The target was the Toprim domain of RecR from Prochlorococcus marinus, a protein of recombinational DNA repair. Its site comprised an exposed helix with the adjoining strands and loops.

Target sequence: KLICVVAETKDLLALERAREFKGVYHVIGGLISPMDSVGPELLEIRSLVERVSKSEIDEIILALTPSVEGDTTSLYIGKLLAPFTKVTRIAYGLP

Starting minibinder, 64 residues: QEELELPASEDGADSLRFYFRQDGNVVVATTRVRNFSFDRTFVGPDARENAERYARTLYKLYTQ

The predicted pose of the binder on its target:
């Protein structure tokens, strides 16, 4: 079972149009951005951890944009979920 | 292929690490925490300097 983590609903819709992914999505609602006062507590990350801990999840795929904020968010989630499951990242949102 | 390592974070048991591979004006920076990692590529005459600046910025944001 696969969960694909995206920042916003529009990212989910774009990935669904590609029709190559056979899992479920988790929308976290943004990216960690200290400049905008968005810490991890403002995102749906705790709910992601609960979802992973209560289900048989084989892999978490991070589909976050390759920006400093996206990289920071990916590192936070990757560190947090490493004890529970495999975490990987795909290139998303690049031209 | 050339791999360079910046000092790891001293924060806790799960340090953040950065590795650089340079070929001319192309630098690939690998960022790793635990068993999770990803790459980012910098191109141009300032690629190495930009990659190092990126790594310091990322470390600062991650450790806040």
């Amino acid at each position: 079972k696969l969960i694909c983590v995206v920042a916003e609903t529009k990212d989910l819709l774009a990935l669904e149009r590609a029709r190559e992914f056979k899992g479920v999505y988790h929308v976290i609602g943004g990216l960690i951005s200290p400049m905008d006062s968005v810490g991890p507590e403002l995102l749906e990350i705790r709910s992601l951890v609960e979802r992973v801990s209560k289900s048989e999840i084989d892999e978490i795929i991070l589909a976050l944009t390759p920006s400093v904020e996206g990289d920071t968010t990916s590192l936070y989630i990757g560190k947090l979920l490493a004890p529970f499951t495999k975490v990987t990242r795909i290139a998303y949102g690049l031209p | 292929q050339e791999e360079l390592e910046l000092p790891a974070s001293e924060d806790g048991a799960d340090s953040l690490r950065f590795y650089f591979r340079q070929d001319g004006n192309v630098v690939v920076a690998t960022t790793r925490v635990r068993n999770f990692s990803f790459d980012r590529t910098f191109v141009g005459p300032d690629a190495r300097e930009n990659a190092e600046r990126y790594a310091r910025t990322l470390y600062k944001l991650y450790t806040q």

All structures and outcomes described here were computed, and none was tested experimentally.

In the starting complex, the binder's strands and helix surrounded target Leu75, while its Arg40 and Tyr54 bonded to target Asp71. Each design was compared with its parent, the best binder up to that point. Residues belong to the binder unless assigned to the target.

The first design, the strand mutation p.Phe38Val, was predicted to be a far better binder. Valine touched target Asp71, Leu75 and Arg89, just as phenylalanine had, while Leu61 gained target Glu69 and Thr72. The binder may have settled differently, although the local contacts did not explain the gain. Val38 was carried forward.

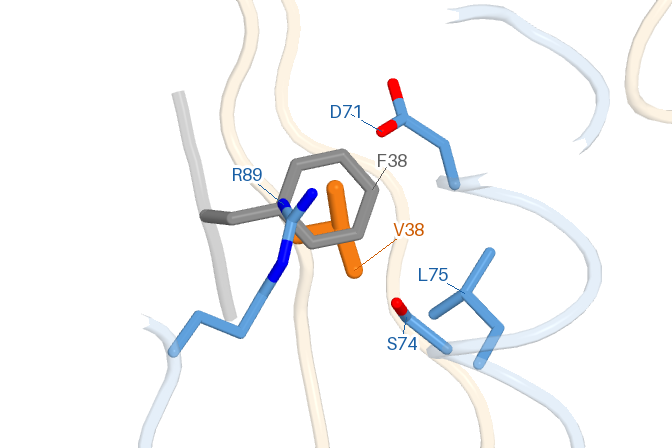
Close-up of p.Phe38Val, with the old side chain gray, the new one orange, and target Asp71, Ser74, Leu75 and Arg89 blue. Dashes in these pictures mark polar contacts in a single prediction; the text goes by what most predictions agree on, which may be fewer bonds.

In the presence of p.Thr31Ala/p.Lys60Arg/p.Leu61Phe, modelled binding appeared unaffected. Ala31 still met target Leu75, and position 60 remained outside the interface. Phe61 additionally reached target Met35, but Val33 lost target Leu75, so gains and losses may have cancelled.

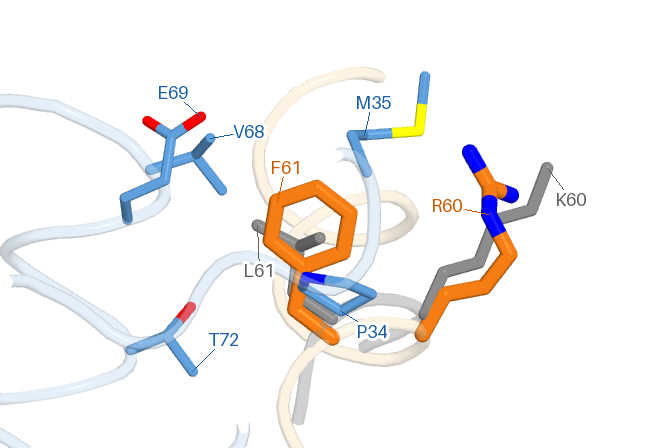
Mutations p.Leu61Phe/p.Lys60Arg with target Pro34, Met35 and Val68.

The p.Arg34Tyr/p.Val38Met variant lost predicted affinity. Both new side chains kept their predecessors' partners, but Phe36 parted from target Leu62 and Arg89, and Arg40 lost its hydrogen bond to the backbone of target Pro66. Either mutation might have displaced this strand.

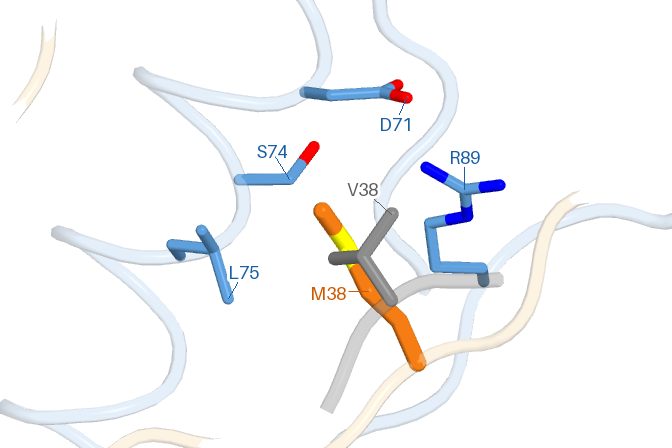
Mutation p.Val38Met with target Asp71, Leu75 and Arg89.

With p.Tyr54Asn/p.Leu58Thr included, the binder was expected to fall far short of the parent. Tyr54 had hydrogen-bonded to target Asp71, and Leu58 had covered target Val68 and Leu75. The variant could not be placed reliably, leaving its contacts unknown; shorter, polar side chains plausibly stripped the binder's helix of its packing surface.

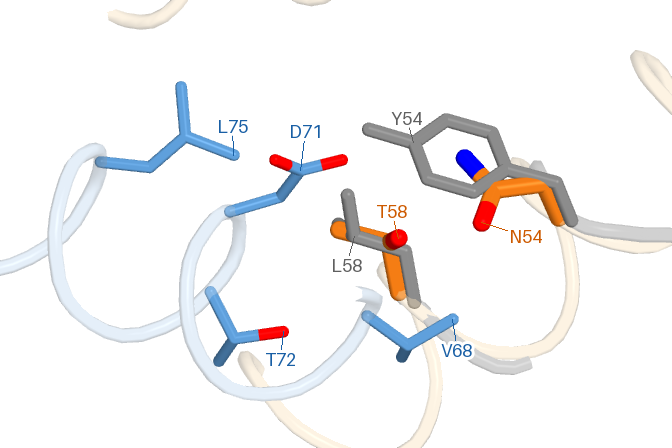
Mutations p.Tyr54Asn/p.Leu58Thr with target Val68, Asp71 and Leu75.

For p.Leu61Val/p.Tyr62Phe, computed affinity was greatly diminished. Valine no longer reached target Val68 or Glu69, and phenylalanine, lacking the hydroxyl, gave up a hydrogen bond to target Lys79 along with contact with target Thr72. The two effects could not be separated.

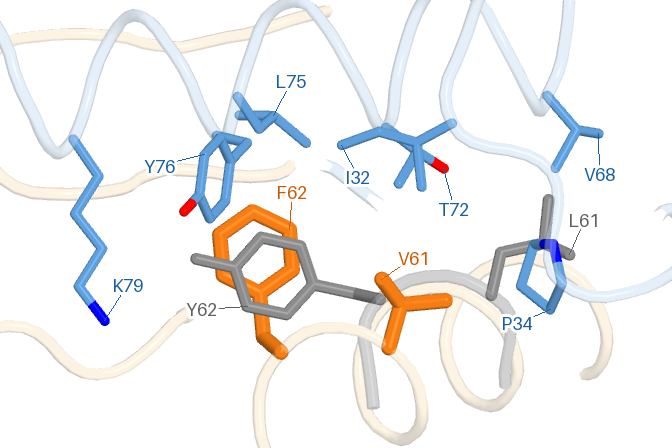
Mutations p.Leu61Val/p.Tyr62Phe with target Pro34, Thr72, Tyr76 and Lys79.

Modelling suggested that p.Ala13Glu/p.Leu61Phe slightly enhanced recognition of the target. Loop position 13 made no lasting contact before or after. Phe61 kept leucine's partners, target Pro34, Val68, Glu69 and Thr72, perhaps covering them more fully with its ring. Both mutations entered the parent.

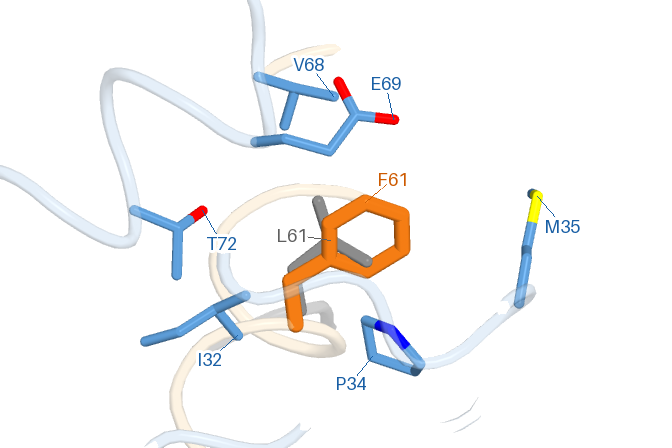
Mutation p.Leu61Phe with target Pro34, Val68, Glu69 and Thr72.

The strand pair p.Phe36Tyr/p.Asp39Glu was predicted to be a neutral change. Tyr36 held target Leu75, Gly78 and Val87 but released target Leu62 and Arg89, while Glu39 lost a marginal contact with that arginine. Keeping an aromatic ring over the glycine may have sufficed.

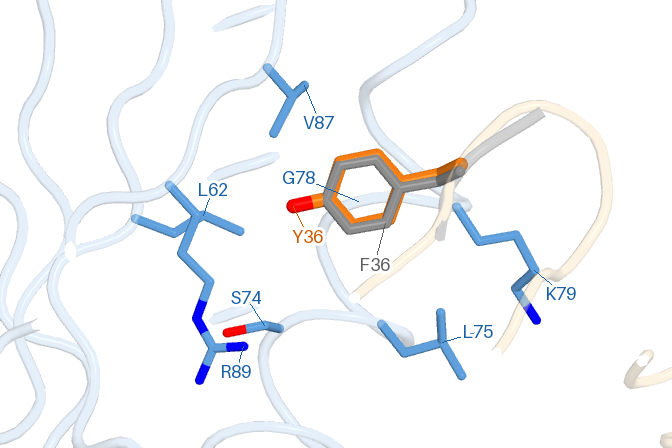
Mutation p.Phe36Tyr with target Leu75, Gly78 and Val87.

In the presence of p.Arg40Val/p.Leu58Val, computed binding appeared unchanged. Val40 could not form arginine's salt bridge with target Asp71, and Val58 only grazed the target helix. A new hydrogen bond from Arg34 to the backbone of target Lys79 may have helped compensate.

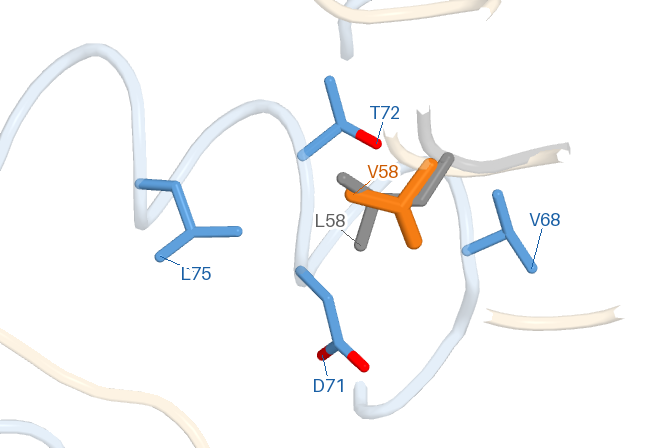
Mutation p.Leu58Val with target Val68, Thr72 and Leu75.

The p.Val33Glu/p.Ser37Ala/p.Phe61Tyr variant suffered a large loss of predicted affinity. Val33 had rested against target Leu75 and Lys79, which glutamate scarcely reached, and Tyr61 lost target Val68 and Glu69. Ser37 had been peripheral. A carboxylate beside the target's leucine was one plausible cost, though it was never tested alone.

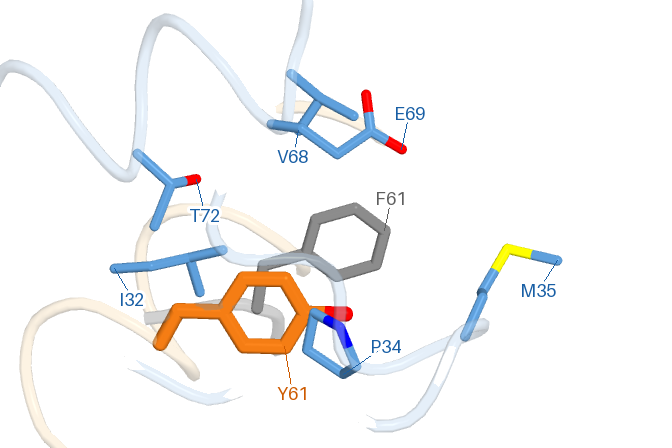
Mutation p.Phe61Tyr with target Pro34, Val68 and Thr72.

With p.Lys60Val included, the binder was expected to track the parent closely. Neither residue at this helix position engaged the target steadily. The salt bridge between Arg40 and target Asp71 disappeared, again without evident penalty.

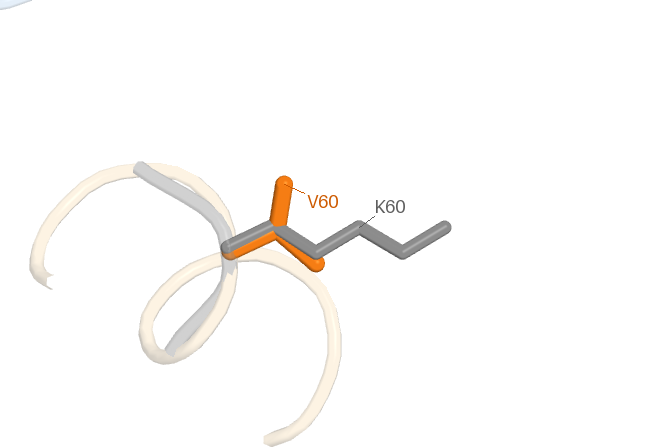
Mutation p.Lys60Val, with no target residue near enough to draw.

For p.Ser15Ala/p.Thr31Ala/p.Leu58Val, computed affinity was slightly improved. Position 15 stayed clear of the target, Ala31 retained target Leu75, and Val58 exchanged that leucine for target Thr72 while keeping target Val68. Leu16 now met target Leu75 and Arg34 bonded to the backbone of target Lys79, although Tyr62 lost its bond to that lysine. Smaller side chains may have allowed a closer fit, and all three were carried forward.

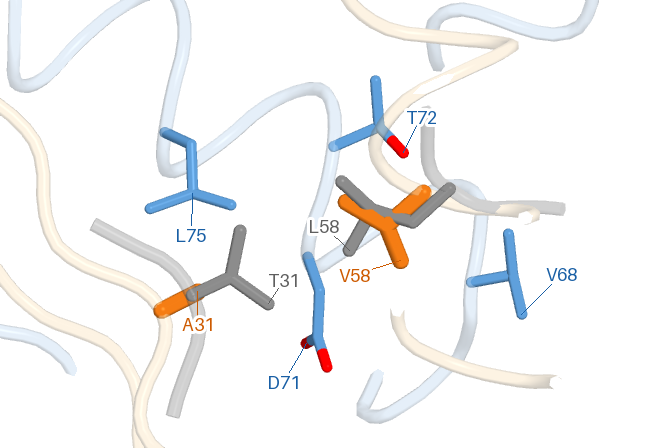
Mutations p.Thr31Ala/p.Leu58Val with target Val68, Thr72 and Leu75.

Modelling suggested that p.Val38Tyr did not affect recognition. Tyrosine shared valine's partners, target Asp71, Leu75 and Arg89. Since a ring was tolerated in this parent, size alone seemed unlikely to explain valine's earlier advantage over phenylalanine.

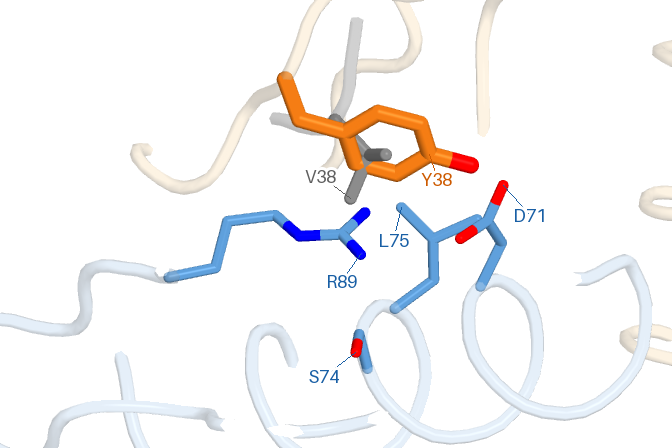
Mutation p.Val38Tyr with target Asp71, Leu75 and Arg89.

Spanning strand and helix, p.Val38His/p.Phe61Trp was predicted to give a worse binder. His38 hydrogen-bonded to target Arg89, while Trp61 left target Thr72 and spread onto target Ser33 and Met35. Arg34 lost its hold on target Lys79, possibly because the larger rings shifted the binder.

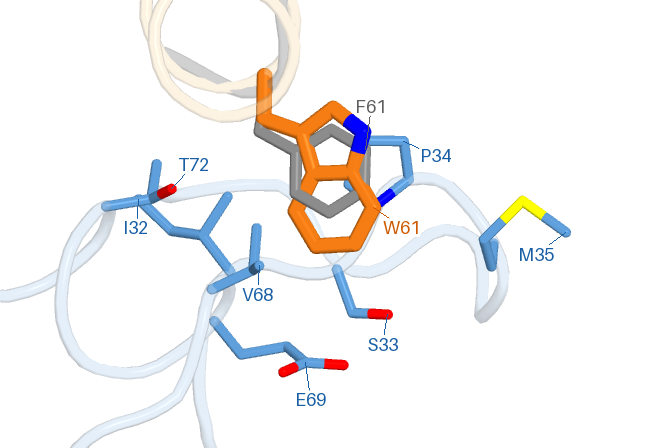
Mutation p.Phe61Trp with target Ser33, Pro34, Met35 and Val68.

In the presence of p.Arg34Gln/p.Val38Trp/p.Thr57Met, modelled binding appeared slightly diminished. Trp38 added target Leu62 and Ser74 and a hydrogen bond to target Asp71, and Met57 stayed on target Val68. However, Gln34 lacked the bond to the backbone of target Lys79, and Leu16 left target Leu75; these losses may have outweighed the added packing.

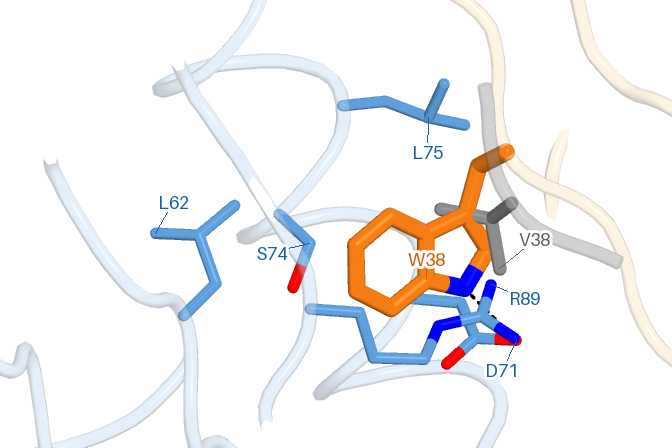
Mutation p.Val38Trp with target Leu62, Asp71, Ser74 and Arg89.

The p.Phe20Leu/p.Thr63Asn variant gained a little predicted affinity and became the parent. Neither strand position 20 nor helix position 63 touched the target consistently in either form, so the contacts offered no explanation.

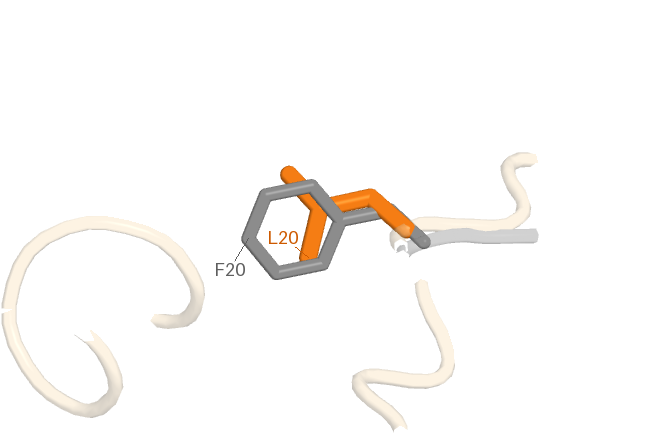
Mutation p.Phe20Leu, with no target residue within drawing distance.

With p.Phe61Leu/p.Tyr62Gln included, the binder was expected to underperform the parent by a wide margin. Leu61 lost target Val68, whereas Gln62 kept target Leu75 and Tyr76 and bonded to the latter's backbone. Elsewhere, Val33 left target Leu75, and Arg34 and Arg40 lost polar links. Flexible glutamine may have replaced the ring's flat surface poorly.

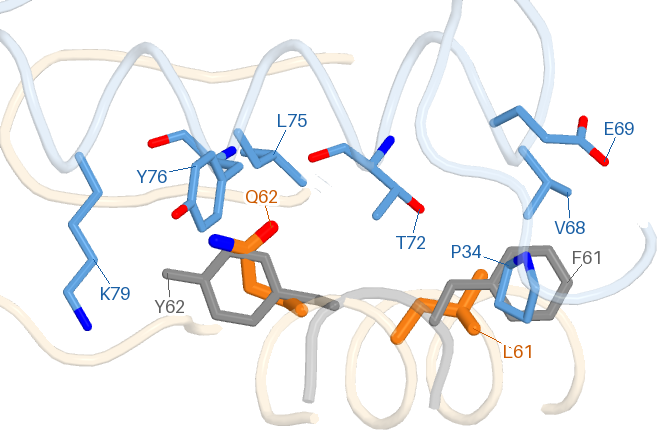
Mutations p.Phe61Leu/p.Tyr62Gln with target Pro34, Val68, Leu75 and Tyr76.

For p.Val38Ile/p.Phe61Leu, computed affinity was retained. Isoleucine, β-branched like valine, kept the same partners, and Leu61 again lost target Val68. This tolerance pointed towards Gln62 as the main liability in the preceding design, without proving it.

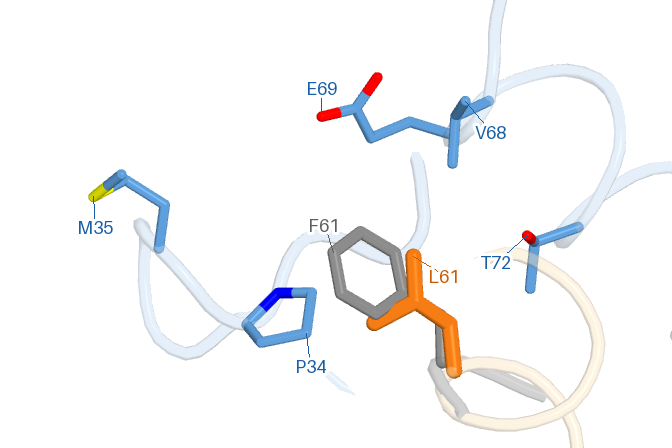
Mutation p.Phe61Leu with target Pro34, Val68 and Thr72.

Modelling suggested that p.Val58Leu/p.Phe61Leu/p.Gln64Ala severely hindered recognition. Leu58 added target Asp71 and Leu75, Leu61 added target Glu69, and terminal Ala64 settled on target Pro34, which glutamine had only brushed. Meanwhile, Leu16 lost target Leu75 and Arg34 its bond to target Lys79. Extra contact along the helix may have come at the expense of the binder's loops, although both leucines had been present in earlier parents.

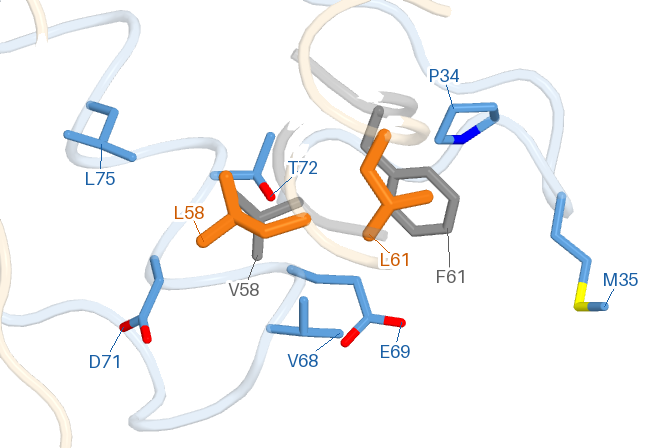
Mutations p.Val58Leu/p.Phe61Leu with target Pro34, Val68, Asp71 and Leu75.

The strand pair p.Val38Arg/p.Arg40Asn was predicted to give a far worse binder. Arg38 formed a salt bridge with target Asp71 but lay close to the positive charge of target Arg89. Asn40 offered that aspartate only a hydrogen bond and lost the backbone of target Pro66. Repulsion seemed a likely contributor, since removing Arg40 had been tolerated before.

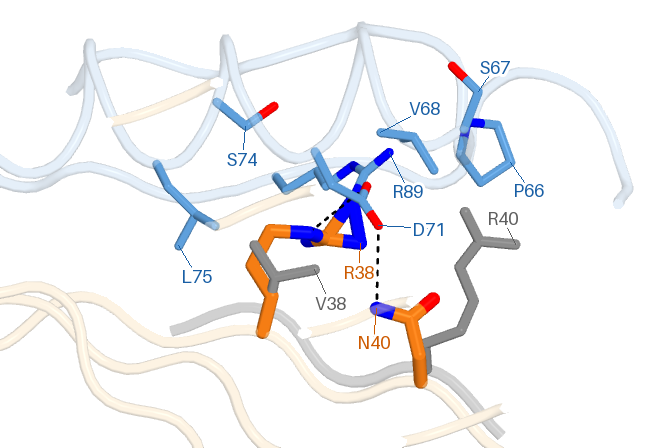
Mutations p.Val38Arg/p.Arg40Asn with target Pro66, Asp71 and Arg89.

The best design overall carried p.Ala13Glu/p.Ser15Ala/p.Phe20Leu/p.Thr31Ala/p.Phe38Val/p.Leu58Val/p.Leu61Phe/p.Thr63Asn. It was predicted to bind far better than the starting binder, through a confidently modelled interface.

Final sequence: QEELELPASEDGEDALRFYLRQDGNVVVATARVRNFSVDRTFVGPDARENAERYARTVYKFYNQ

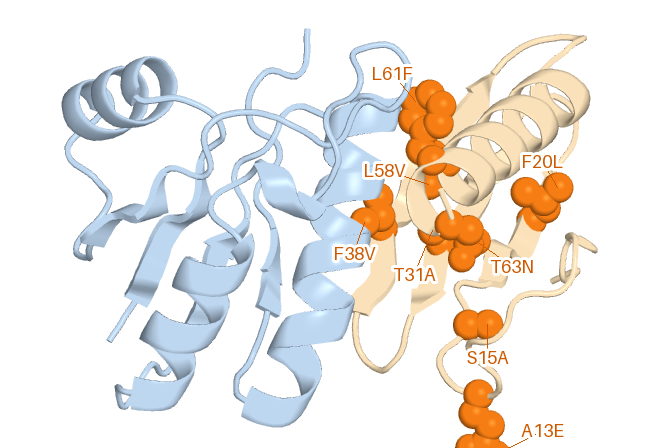
The final complex, with the target pale blue, the binder pale orange, and side chains differing from the start as orange spheres.

Taken together, the predictions favored a largely nonpolar collar around target Leu75, formed by Leu16, Ala31, Val33, Phe36, Val38 and Tyr62, with an aromatic ring at position 36 over target Gly78. Valine at 38 gave the only large gain, and tyrosine or isoleucine was tolerated there. Along the binder's helix, the favored set was Tyr54 bonding to target Asp71, compact Val58, Phe61 against target Pro34 and Val68, and Tyr62 against target Tyr76. At the edges, Arg34 met the backbone of target Lys79, while the salt bridge from Arg40 to target Asp71 appeared dispensable.

The predictions disfavored, always within combined mutations, an acid at position 33, a positive charge at 38 beside target Arg89, small polar residues at 54 and 58, and replacement of Tyr62. Added contacts also tended not to help when the binder's loops lost their hold on target Leu75 and Lys79.